# Shaping a minibinder for the transcriptional repressor MprA

The target is the transcriptional repressor MprA from Pseudonocardiaceae.

Target sequence: MMTGAVAWLSPREQEIWRSCLHAQQTLHEALDQQLRRDAGIPHAYYHILVALSECDGRRTSMTKLAAEVGSSPSRLSHAVSRLEARGWVARRRDRRNRRVVLASLTDQGFAALAAAAPGHVREVRRMLFDRLSPEQLDALADVTSALDPRPGPS

Starting binder sequence: GILNFFGKRFGLEDVTDSEAMEKLARFLANADDSTPDSDRIFAAFGLAMLMKEAGTKPTEEQKDKIREAIELLRRHNTDIEAERLEAYLREVEQ

All structures and binding outcomes here are computed predictions, with no measured affinities behind them.

## Binder helices 1 and 3

Problem. I2R replaces an isoleucine in binder helix 1 with arginine. How does this mutant compare with the starting design?

Solution. Predicted binding is about the same, so the start remains the current lead. Ile2 has no consistent partner, whereas Arg2 lies against target Glu54. Elsewhere the binder gains backbone hydrogen bonds to target Gln108 but loses the salt bridge from its Arg84 to target Asp38, so gains and losses may cancel.

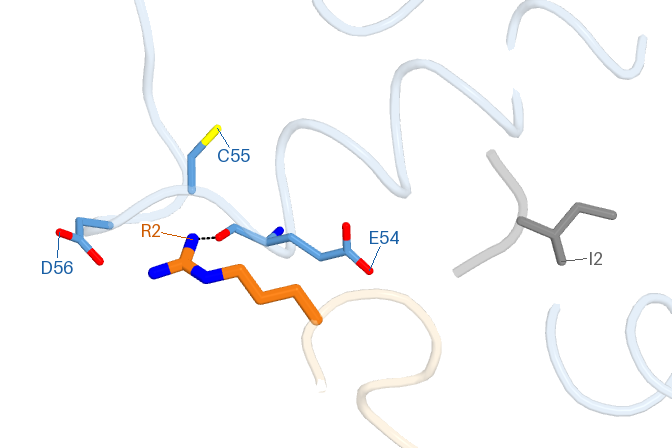
I2R near target Glu54, with the old binder laid onto the new pose; in close-ups the old side chain is gray, the new one orange and the target's residues blue. The close-ups each come from a single predicted structure, whose polar contacts are dashed; the discussion ignores those that don't recur across predictions.

Problem. What happens when F45V puts valine in place of a phenylalanine in binder helix 3?

Solution. The calculation strongly favors this mutant, which becomes the current lead. Phe45 touches target Ala115 and Pro118, while Val45 touches only Pro118. Farther away, the backbones of binder Arg75 and His76 gain hydrogen bonds to target Gln108 and Trp88, respectively, and binder Asn77 gains one to the backbone of target Arg86. The smaller side chain probably lets the binder settle into a better fit.

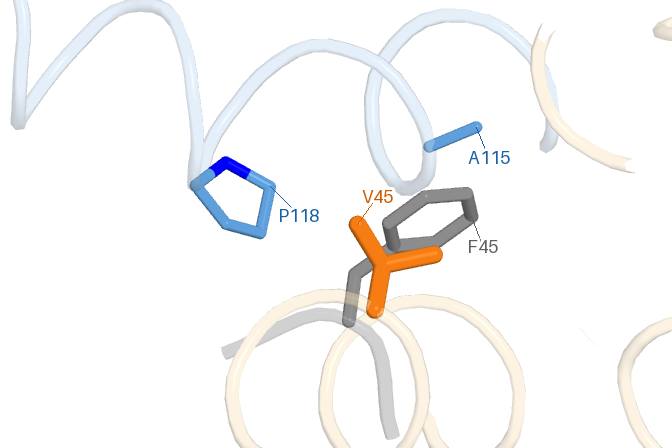
F45V beside target Ala115 and Pro118.

Problem. F42A/M49F removes one aromatic ring from helix 3 and adds another two turns along. What is the predicted effect?

Solution. It is strongly negative, and neither edit is kept. In the current lead, Phe42 covers target Ala117 and Pro118, and Met49 meets target Pro118 and Arg122. The mutant cannot be placed reliably, so its contacts are unknown. Alanine may leave a hollow, or a rigid ring may fit less well than flexible methionine, but the pair does not separate these possibilities.

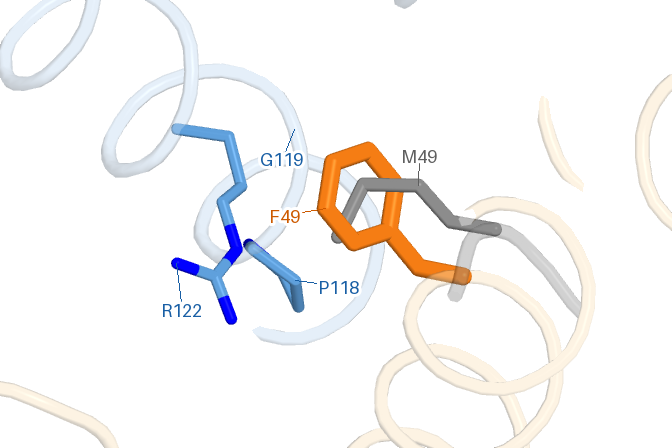
M49F with target Pro118, Gly119 and Arg122.

## The hydrophobic face and its margins

Problem. L3A/N77I shortens a side chain in helix 1 and puts isoleucine in the loop after helix 4. How does this mutant fare?

Solution. It is expected to be a much weaker binder, so the current lead stands. Before the edits, Leu3 rests on target Val121 and Asn77 hydrogen-bonds to the backbone of target Arg86. No dependable model of the new complex emerges. Alanine has less reach than leucine, and an isoleucine side chain cannot hydrogen-bond, so either edit could contribute.

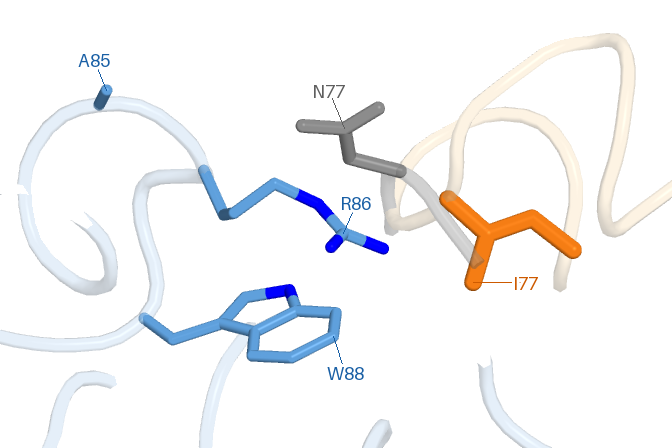
N77I near target Ala85, Arg86 and Trp88, with the mutant laid onto the earlier design's pose.

Problem. S38P introduces proline early in helix 3. Does the prediction move?

Solution. It hardly moves, and serine stays. Ser38 contacts target Phe110, and Pro38 keeps that contact while adding target Ala111. Proline is often tolerated in the first turn of a helix, where its missing backbone NH matters little, which may be why it does no evident harm.

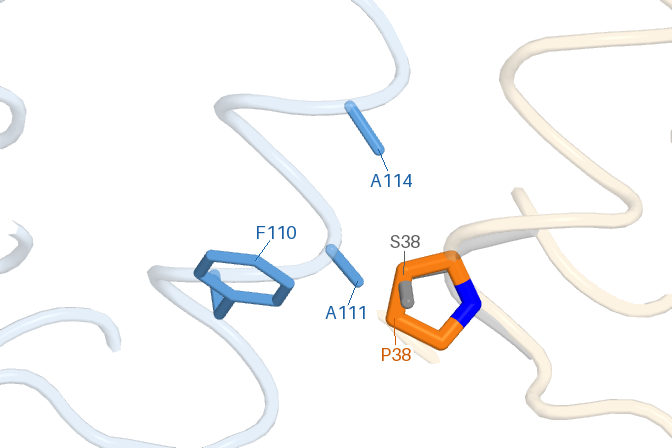
S38P beside target Phe110, Ala111 and Ala114.

Problem. F6L/F42A exchanges phenylalanines in helices 1 and 3 for aliphatic residues. What does the calculation make of it?

Solution. The pair is strongly disfavored and is set aside. Phe6 lies against target Phe110 and Ala114, whereas Leu6 meets Pro118. Position 42 trades target Ala117 and Pro118 for Ala114. The backbone hydrogen bonds from binder Arg75 and His76 also disappear. Such changes of partner suggest that the binder slips across the surface, though neither edit can be blamed alone.

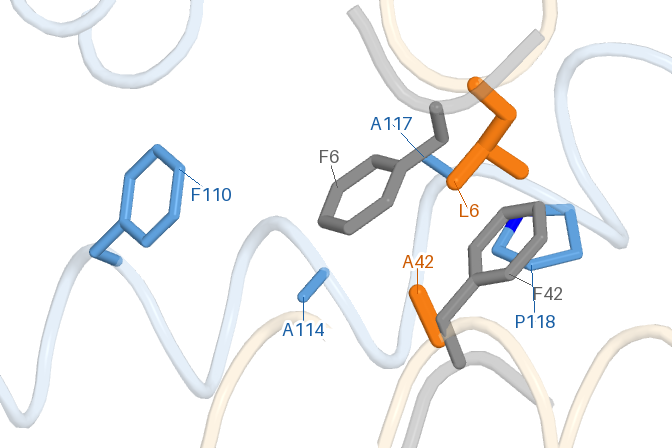
F6L/F42A with target Phe110, Ala114, Ala117 and Pro118.

Problem. G46W replaces the smallest residue with the largest in helix 3. What follows?

Solution. The predicted effect is roughly neutral, and glycine is retained. Gly46 only grazes target Pro118, while Trp46 covers both Pro118 and Val121. However, binder Ile41 loses target Ala114 and binder Phe42 loses target Ala117. The new ring seems to gain its contacts at its neighbors' expense.

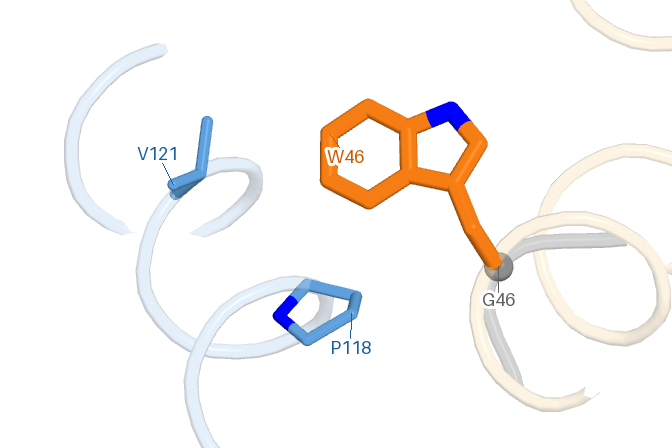
G46W beside target Pro118 and Val121.

Problem. F42L changes one hydrophobic residue in helix 3 to another. How does leucine compare?

Solution. This mutant is a far poorer predicted binder, so Phe42 stays. Leu42 still touches target Pro118 but meets Ala114 in place of Ala117. As a single edit, it isolates the importance of position 42. A broad, flat ring probably covers the target's alanine and proline in a way that a branched side chain cannot, which also fits both mutants containing F42A.

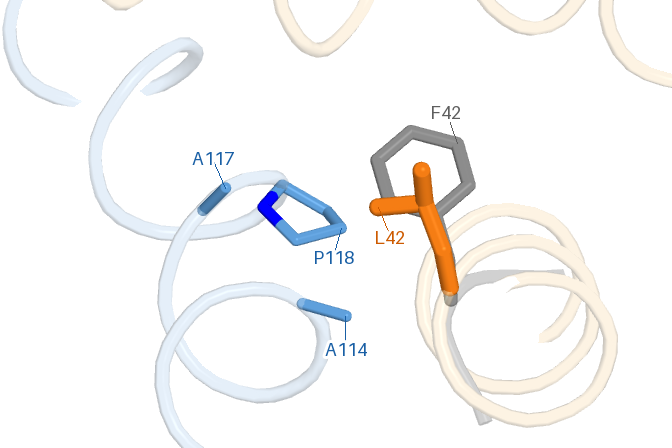
F42L with target Ala114, Ala117 and Pro118.

Problem. S38I puts a branched hydrophobic residue early in helix 3. What is expected?

Solution. A weaker binder is expected, and the edit is dropped. Ile38 keeps serine's contact with target Phe110 and adds Ala111 and Ala114, but binder Phe5 and Phe6 both lose their hold on Phe110. Isoleucine may crowd out those rings, whereas the more compact proline leaves their contacts intact.

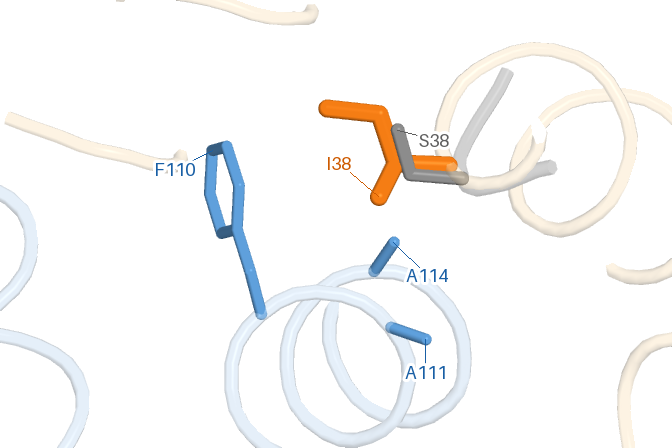
S38I beside target Phe110, Ala111 and Ala114.

## The loop after helix 4 and the surrounding helices

Problem. N77Y places tyrosine in the binder loop after helix 4. Which way does the calculation lean?

Solution. It shows no clear preference, and the current lead is unchanged. The hydrogen bond from Asn77 to the backbone of target Arg86 gives way to a contact between Tyr77 and target Gln108, and binder Arg75 loses its backbone bond to Gln108. Either the new contact compensates or those bonds contribute little.

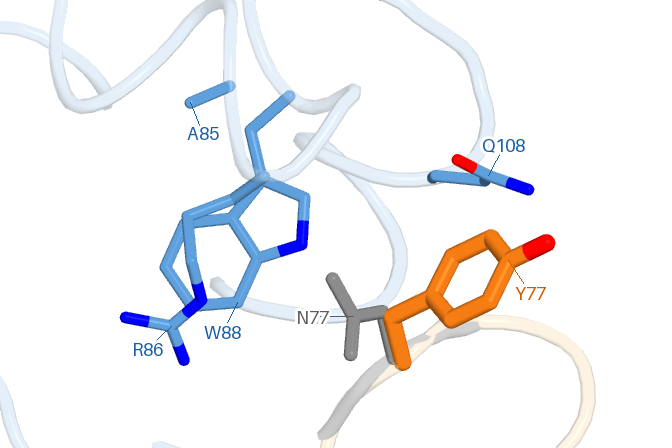
N77Y with target Arg86, Trp88 and Gln108.

Problem. H76F swaps a polar ring for a nonpolar one at the end of helix 4. Does it matter?

Solution. Predicted binding stays about level, so the edit is not carried forward. Both residues lie against target Gln108 and Ala111, and both hydrogen-bond through the backbone to target Trp88. The bond from binder Arg75 to target Gln108 again goes without apparent cost. Histidine's polar ring atoms seem dispensable here.

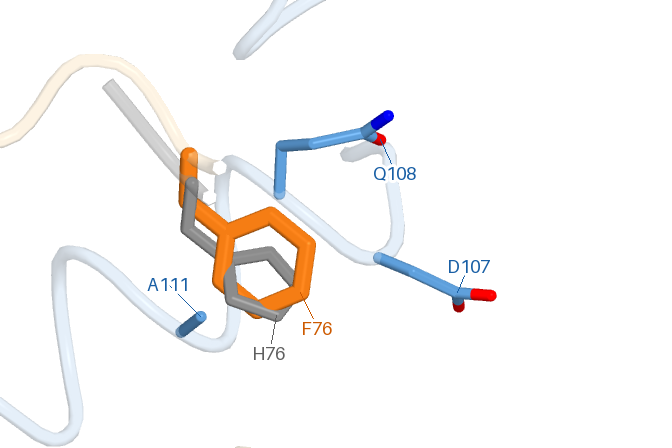
H76F beside target Asp107, Gln108 and Ala111.

Problem. I41K brings lysine into helix 3. How does this mutant compare with the current lead?

Solution. The calculation heavily disfavors it, and isoleucine remains. Ile41 sits on target Ala114 and Ala115, while the mutant yields no trustworthy bound arrangement. Those alanines offer nothing to pair with a charge, so the likely cost is stripping water from lysine against a nonpolar surface.

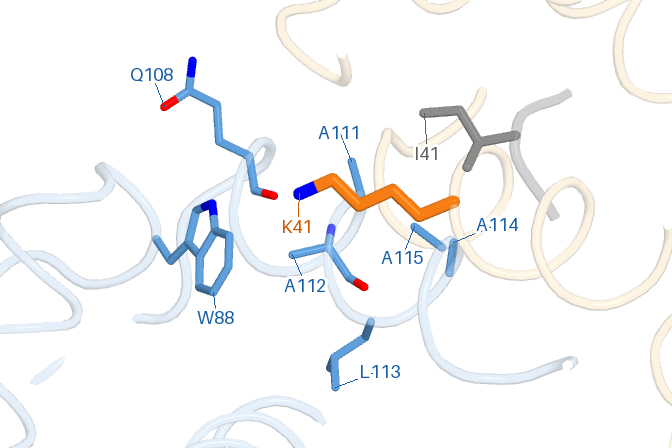
I41K near target Ala111, Ala114 and Ala115, with the mutant laid onto the earlier design's pose.

Problem. L3F/N77G adds a ring to helix 1 and removes a side chain from the loop after helix 4. What is the result?

Solution. The mutant is a better predicted binder and becomes the current lead, carrying both edits alongside F45V. Leu3 reaches only target Val121, whereas Phe3 spans His120, Val121 and Val124. Gly77 gives up asparagine's bond to target Arg86 and just brushes Trp88. Wider hydrophobic coverage may help, as may a loop that turns more easily, but neither edit is tested alone.

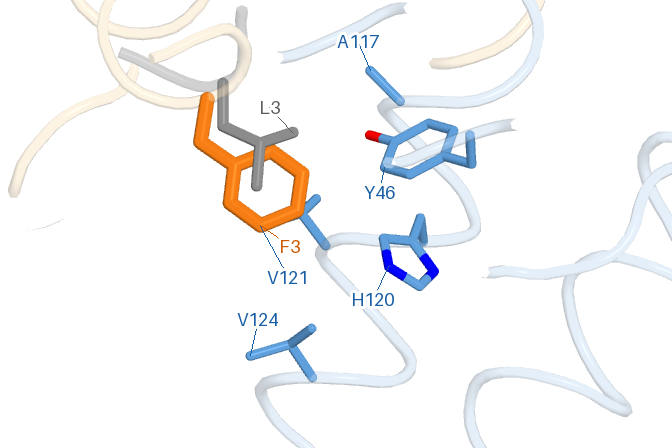
L3F with target His120, Val121 and Val124.

## The end of helix 4

Problem. H76N replaces the histidine at the end of helix 4 with asparagine. What effect is predicted?

Solution. The predicted effect is positive, and H76N joins the current lead. Like histidine, Asn76 touches target Gln108 and Ala111 and makes a backbone hydrogen bond to target Trp88. The contacts are unchanged, so they do not explain the gain.

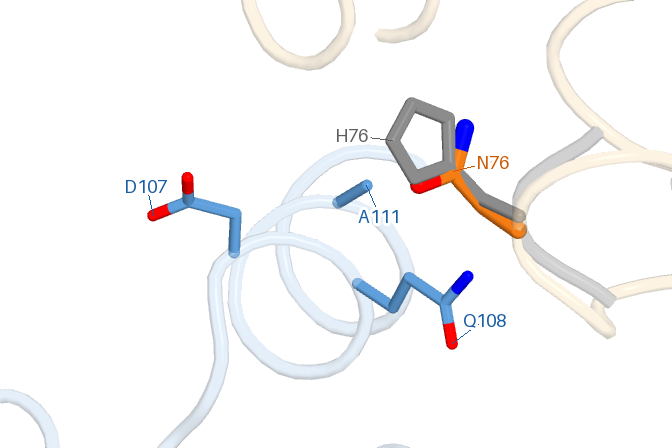
H76N beside target Asp107, Gln108 and Ala111.

Problem. N76Y puts tyrosine at the same position. How does it compare with asparagine?

Solution. This mutant is expected to be a weaker binder, so Asn76 stays. Tyr76 still meets target Gln108 and Ala111 but loses the backbone bond to Trp88, and binder Glu53 no longer packs against target Arg122. Tyrosine may nudge the binder out of position. An aromatic ring alone is an unlikely cause, since histidine and phenylalanine both keep the Trp88 bond in earlier designs.

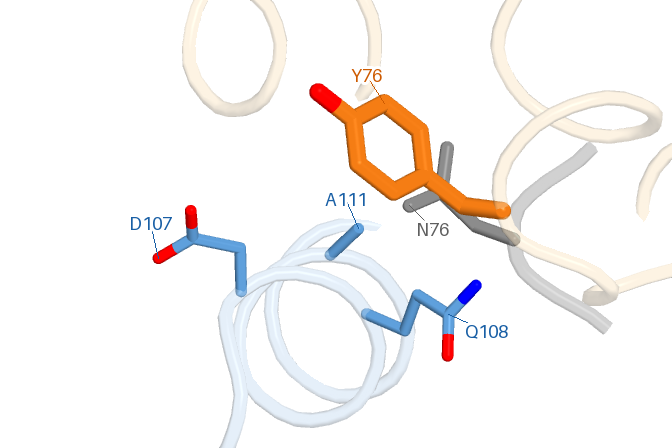
N76Y beside target Asp107, Gln108 and Ala111.

## The whole interface

The best design overall is L3F/F45V/H76N/N77G, a far better predicted binder than the start, with a confidently modelled interface.

Final binder sequence: GIFNFFGKRFGLEDVTDSEAMEKLARFLANADDSTPDSDRIFAAVGLAMLMKEAGTKPTEEQKDKIREAIELLRRNGTDIEAERLEAYLREVEQ

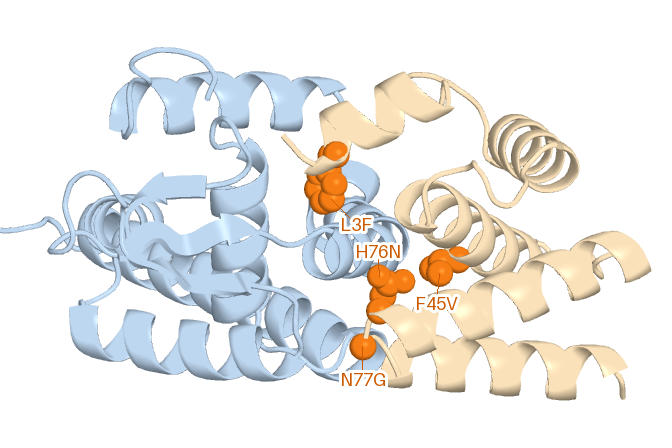
The final complex, with the target pale blue, the binder pale orange and the side chains that differ from the start as orange spheres.

The predictions favor a closely fitted hydrophobic face along the target helix from Phe110 to Val124. Binder Phe5 and Phe6 cover target Phe110, and binder Phe42 covers target Ala117 and Pro118, where even leucine is a poor substitute. Binder position 41 suits nonpolar isoleucine, and position 45 does much better with compact valine than with phenylalanine. Binder Phe3 extends the face to target His120, Val121 and Val124, and is favored in combination with Gly77.

Polar contacts border this face in the model. Binder Asp17 and Glu53 form salt bridges with target Arg122, and binder Arg84 forms one with target Asp38, although no edit tests them directly. Asparagine is the preferred residue among those tried at binder position 76, whose backbone bonds to target Trp88.

The predictions argue against shrinking binder Phe42, placing a charged lysine at 41, or using isoleucine at 38 or tyrosine at 76. Added bulk brings no predicted gain when it costs neighboring residues their contacts, so the favored side chain is one that fills its own space and lets the rest of the binder stay seated.